Interviewer: The target is a bacterial DUF3224 domain-containing protein: MTFRTKVTVLIACLGIWHGARANSASDGRESSAVGRSGERTTQMNDVHSVTEIEQSQKAVPSRKTATATITVLDSETHPYDQTVKPELLELRLNEKFSGDWEGESPVRALQVLRDDKSATMVSMQRFRGTVGGLRGTFVLQGSETVENKKIRARWSVVPGSGTDELSGLRGEGGFEGEFGKGSVGTLNYWFE

The starting design is a 63-residue minibinder: SYRLKFRRIENDDGDDAVIVADVEPYDPNDPDGLSESNVEFMLEFFGIDPDEFWAELERELAA

Here is the predicted structure of the unmutated complex.
């Protein structure tokens, strides 16, 4: 391999995401994907046999919850204004989701980074994979904060961005994580 | 200031990972370069000890 002027530093990361893995893998998976009797909406709403129109019913859309562990596969940081503080940067990442949603997601984020290492960000990302067993793509817009080495994020599904089995997808959620320990994301979603 | 990419490489057995940092030596007048503080922000995000990173980088530059 030829590095023009690059130096490669290798750092081993052995199991540092243990906290996020433990929580996301087991909990949100099926608590919202109920069997037939629960139909979720039977005692509160119409029965599910109002049928192929569940998304058009509007009364109380069936909301489901999907939880996943989020791993950063790669990242690049591109400052675009360091002439004054706080600094402005663009982040380019690729993320992997594992759990109730499984897939990959390219991310572009704009970051305001303060001297105390707190940060404010906005992001756009396309997810490609499965959510609750349904295959397709969609776009999340996000806002994120970093304080005290903890990141918090809120997401919403960009309306009209869903494809294939995820057509009509709507949702909101977010993630929380600590630096070095990974992140667990949750999406409360429904279909229009 | 630096230009930097991080890549995660999983081991054959699956659970372990190596973080690769591709670092370009930097022109101090390059407005697109990262400060040490910015580099350390990303190192901490990945759970990398900054002192270990800088020591390893120094060894690589001397080679």

Where do they meet?

Designer: The binder's second strand pairs with target residues Val7 to Ile11, and its first with target Leu73 to Ser75. Its first helix lies against target Leu113, Lys117 and Phe179, while its second covers target Val7 and Val9. Every structure and outcome here is inferred from a computer model's assessment of the interface, not measured. Each design is compared with the reference, the best one so far.

Interviewer: What does Glu44→Phe do to the starting binder?

Designer: Glu44, in the first helix, forms salt bridges with target Lys117 and Lys149. The substitution is predicted to diminish binding, so the reference stands. The model cannot place this design reliably; an uncharged ring probably suits those lysines poorly.

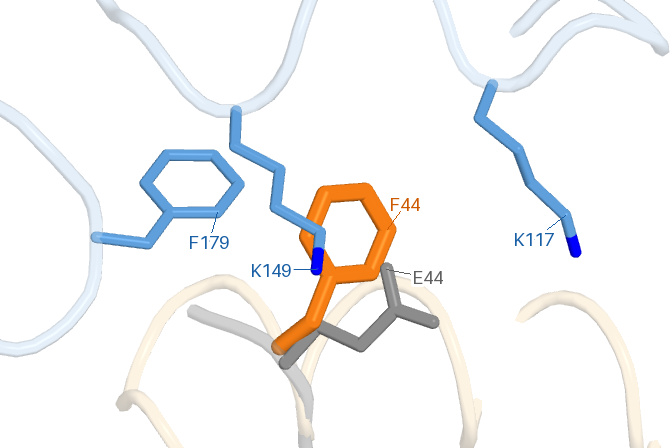
Glu44→Phe near target Lys117, Lys149 and Phe179, with the old side chain gray, the new one orange and target residues blue. Here and below, any dashes link polar atoms that lie close in one sampled model; the description keeps to bonds found in a majority of the models.

Interviewer: What about Asp16→Asn, Ala17→Pro and Pro25→Val together?

Designer: In the binder's loop, Asp16 grazes target Leu14 and Ala17 makes a backbone hydrogen bond with target Cys13. Pro25, in the second strand, rests on target Thr5. This design is predicted to bind more tightly and becomes the reference. Asn16 has no stable contact, Pro17 keeps the Cys13 bond, and Val25 gains a backbone bond with Thr5. Valine has the amide hydrogen proline lacks, which may extend the strand pairing, though no substitution is isolated.

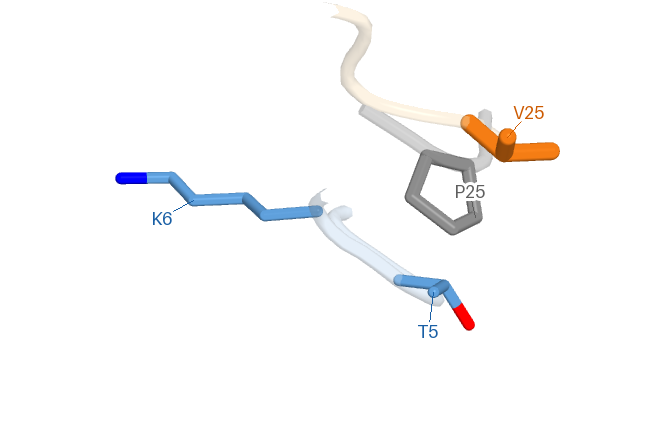
Pro25→Val beside target Thr5 and Lys6.

Interviewer: And Val20→Gln, in the second strand?

Designer: Val20 only brushes target Thr8, Val9 and Leu10. Predicted binding is about the same, so valine stays. Glutamine lies against Thr8 and Leu10, apparently to little benefit.

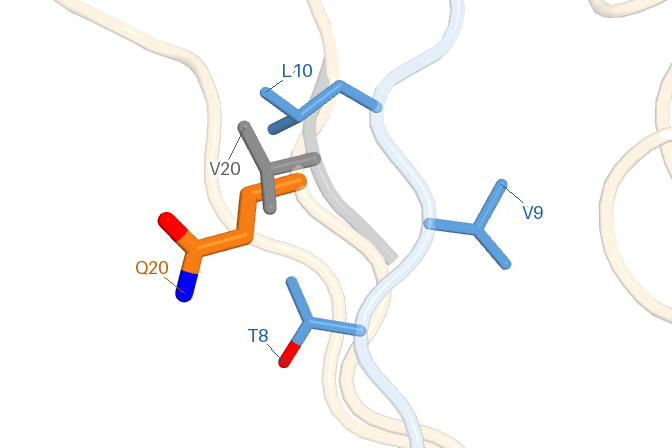
Val20→Gln with target Thr8, Val9 and Leu10.

Interviewer: How do Glu24→Pro and Ile48→Leu fare?

Designer: Glu24, in the second strand, forms a salt bridge with target Lys6, and Ile48, in a loop, touches target Ile11. The pair is predicted to diminish binding sharply and is dropped. The binder shifts, with Leu48 still on Ile11 but Pro24 just skimming target Thr5. Proline removes the charge and may distort the strand, although leucine could share the blame.

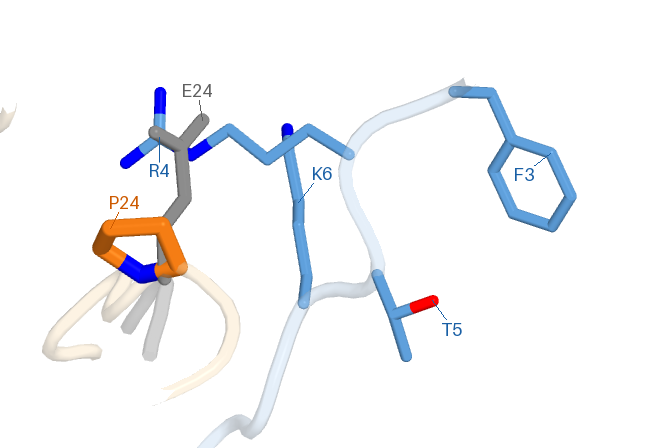
Glu24→Pro near target Phe3, Arg4, Thr5 and Lys6.

Interviewer: What happens with Pro17→Tyr?

Designer: This loop proline bonds to target Cys13 through its backbone. No real change in binding is predicted, and the reference holds. Tyrosine keeps the bond and adds packing on Cys13, suggesting that extra bulk matters little here.

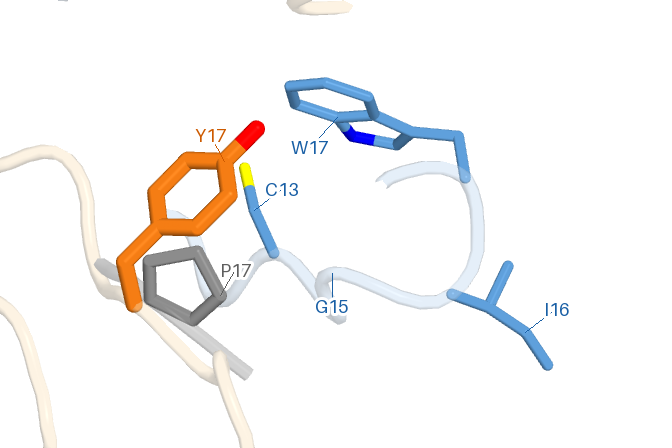
Pro17→Tyr near target Cys13, Gly15, Ile16 and Trp17.

Interviewer: And Phe6→Leu with Phe45→Gly?

Designer: Phe6, in the first strand, pairs with the backbone of target Ser75. Phe45, in the first helix, contacts target Val72 and Phe179 and bonds to the backbone of Gly180. Together the substitutions are predicted to boost binding, and both enter the reference. Leu6 keeps its bond, while Gly45 hardly reaches the target. Binder Arg7 now meets target Asp74, and binder Arg8 bonds to Val72. Removing bulk may let the binder settle better, but this design cannot separate the two effects.

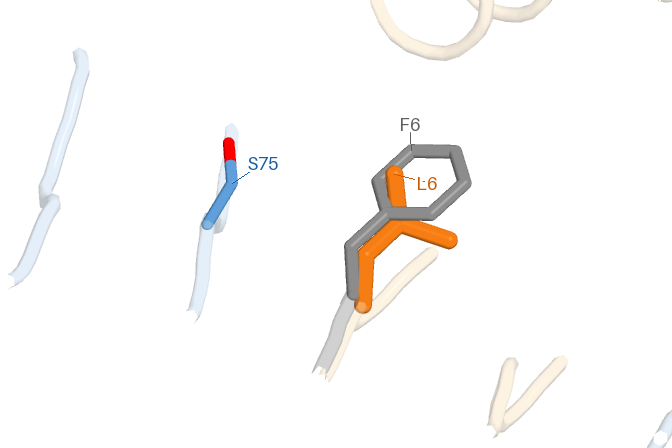
Phe6→Leu beside target Ser75.

Interviewer: What does Val20→Gln do in this background?

Designer: Here Val20 leans on target Leu10. Predicted binding is again level, and valine remains. Glutamine reaches Thr8 too, so the position seems to accept either residue.

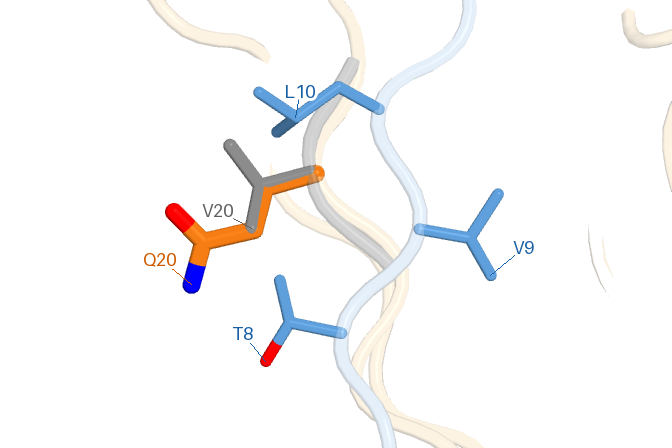
Val20→Gln alongside target Thr8, Val9 and Leu10.

Interviewer: How about Leu57→Phe, in the second helix?

Designer: Leu57 covers target Val7 and Val9. The design is predicted to bind about as tightly, so leucine is kept. Phenylalanine covers the same valines, and either hydrophobic side chain seems adequate.

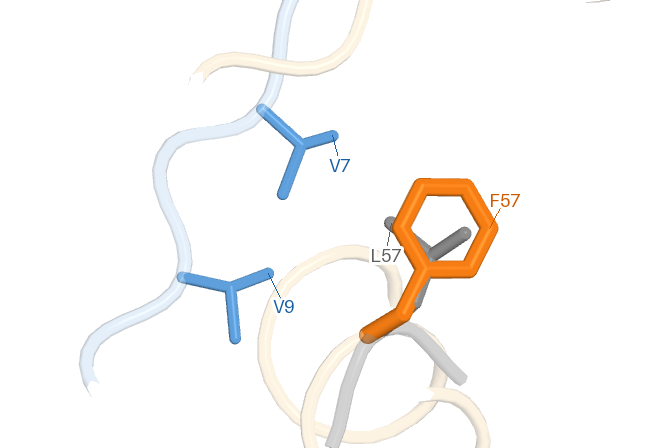
Leu57→Phe against target Val7 and Val9.

Interviewer: And Asn38→Gln, in the first helix?

Designer: Asn38 hydrogen-bonds to target Gln82 and Glu87. The substitution is predicted to boost binding, giving a new reference. Gln38 gives up Glu87 but keeps Gln82 and reaches target Leu113. Its extra methylene may suit a spot that is part polar, part hydrophobic.

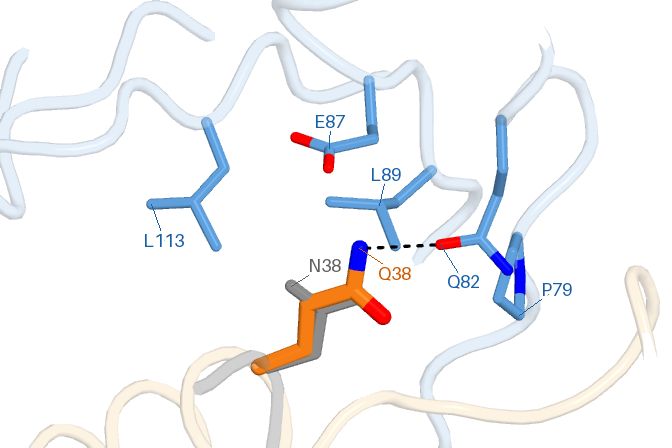
Asn38→Gln among target Pro79, Gln82, Glu87, Leu89 and Leu113.

Interviewer: What comes of Phe53→Glu?

Designer: Phe53, in the second helix, sits on target Ile11. This design is predicted to bind far more weakly and is set aside. Glutamate scarcely touches Ile11. A charge is a poor partner for that hydrophobic side chain, and losing the ring may also loosen the binder's core.

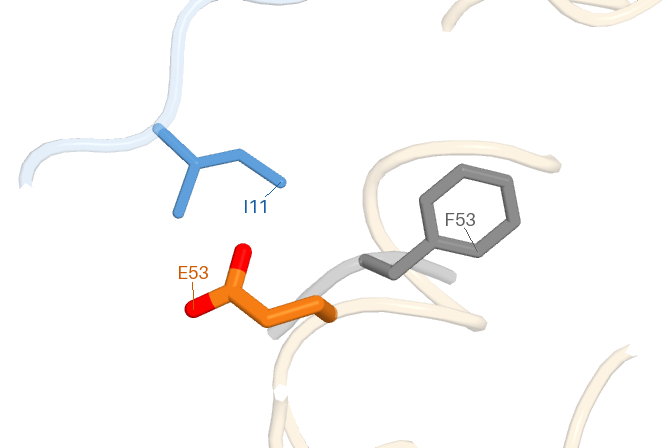
Phe53→Glu beside target Ile11.

Interviewer: What of Asp15→Ala, Ile19→Phe and Glu24→Asp?

Designer: Asp15, in a loop, has no lasting target contact. In the second strand, Ile19 pairs with target Ile11 and touches Cys13, while Glu24 lies on target Lys6. Predicted binding holds steady, and none is adopted. Ala15 grazes target Trp17, Phe19 keeps both contacts, and Asp24 stays on Lys6 while forming a salt bridge with target Arg4. Each may be tolerated, or their effects may cancel.

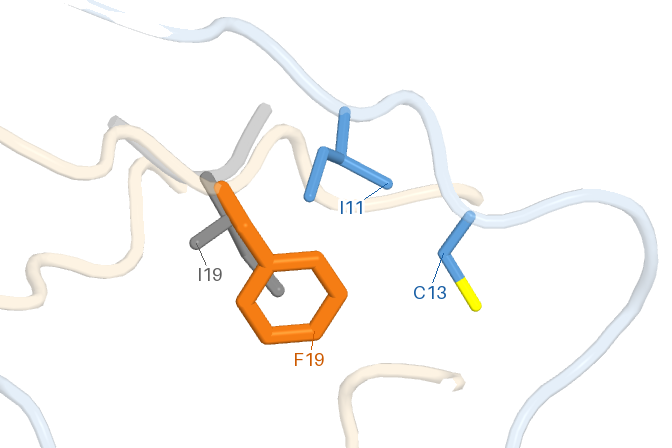
Ile19→Phe with target Ile11 and Cys13.

Interviewer: And Leu6→Phe, restoring the original residue?

Designer: Leu6 has its backbone bond with target Ser75. The reversal is predicted to diminish binding, so leucine stays. Phenylalanine keeps that bond, but binder Arg7 loses target Asp74 and binder Met42 loses Ser75. This supports a role for leucine in the earlier gain, perhaps by letting its neighbors fit.

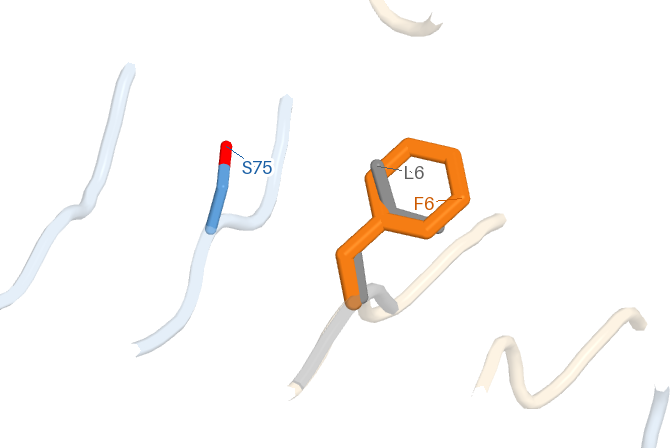
Leu6→Phe next to target Ser75.

Interviewer: What does Gly45→Arg do?

Designer: Gly45 has only glancing contact with target Phe179 and Gly180. With arginine, the design is predicted to bind more weakly, and glycine is retained. Arg45 forms a salt bridge with target Glu144, touches Ile151 and Phe179, and bonds to Gly180, yet binder Met42 loses target Ser75 and Glu76. A large side chain here may cost contacts elsewhere along the helix.

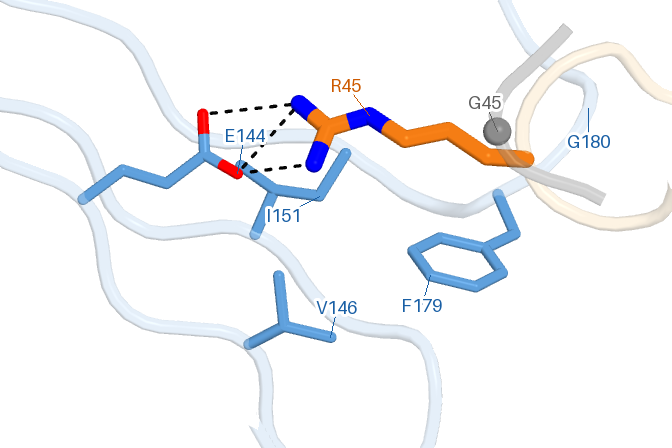
Gly45→Arg among target Glu144, Val146, Ile151, Phe179 and Gly180.

Interviewer: How about Val18→Ile, Ile19→Phe and Met42→Gln?

Designer: In the second strand, Val18 touches target Leu10, and Ile19 meets Ile11 and Cys13. Met42, in the first helix, spans target Ser75, Glu76 and Thr77. The combination is predicted to diminish binding greatly and is discarded. No dependable binding arrangement emerges, so contacts cannot explain it. Phe19 is tolerated in another combination, which casts suspicion on the polar Gln42 or the larger Ile18 without settling it.

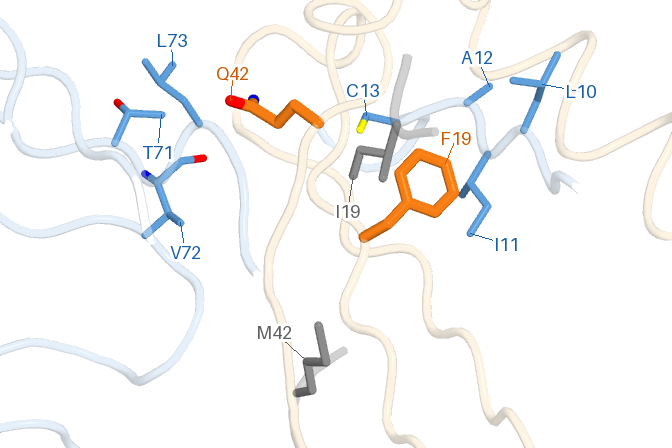
Met42→Gln and Ile19→Phe laid onto the reference's pose, with target Leu10 to Cys13 and Thr71 to Leu73.

Interviewer: And Tyr26→Leu?

Designer: Tyr26, at the end of the second strand, contacts target Thr2. Leucine is predicted to boost binding and joins the reference. It lies against target Arg4 instead, possibly fitting the nonpolar stretch of that side chain.

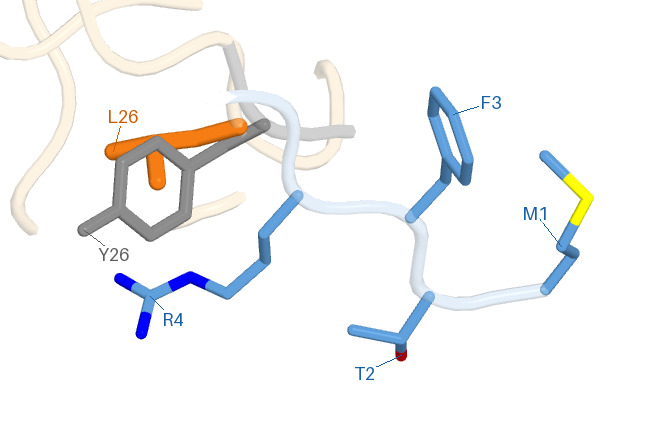
Tyr26→Leu near target Met1, Thr2, Phe3 and Arg4.

Interviewer: Which design is best overall?

Designer: That one, which carries Phe6→Leu, Asp16→Asn, Ala17→Pro, Pro25→Val, Tyr26→Leu, Asn38→Gln and Phe45→Gly. Its interface is modelled with confidence, and it is predicted to bind much more tightly than the start.

Its sequence is: SYRLKLRRIENDDGDNPVIVADVEVLDPNDPDGLSESQVEFMLEGFGIDPDEFWAELERELAA

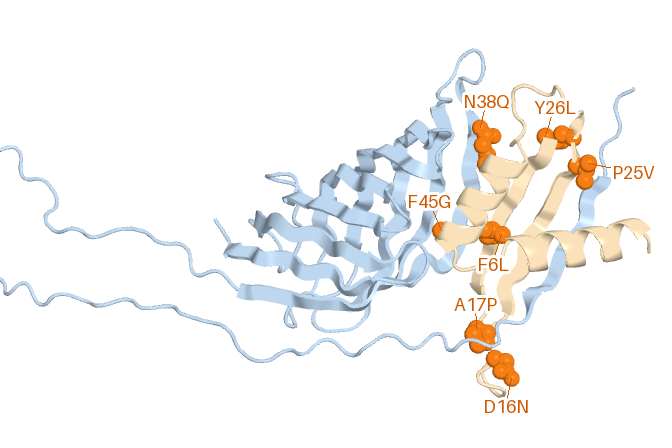
The final complex, with the target pale blue, the binder pale orange and side chains that differ from the start as orange spheres.

Interviewer: So what does this target want from a binder?

Designer: The predictions favor backbone pairing on two fronts: binder residues 19, 21, 23 and 25 along target Thr5 to Ile11, and binder residues 6 and 8 along target Leu73 to Ser75. They favor hydrophobic cover for target Ile11 and Val9, supplied by binder Phe53 and by leucine or phenylalanine at 57. Binder Phe41, Met42 and Phe46 also pack broadly, though none is tested alone.

The preferred binder residues include leucine at 6 and 26, glutamine at 38 for target Gln82, glutamate at 44 for target Lys117, and glycine at 45. The predictions argue against phenylalanine at 6 or 44, arginine at 45, glutamate at 53 and, less certainly, proline at 24 or 25 in the pairing strand.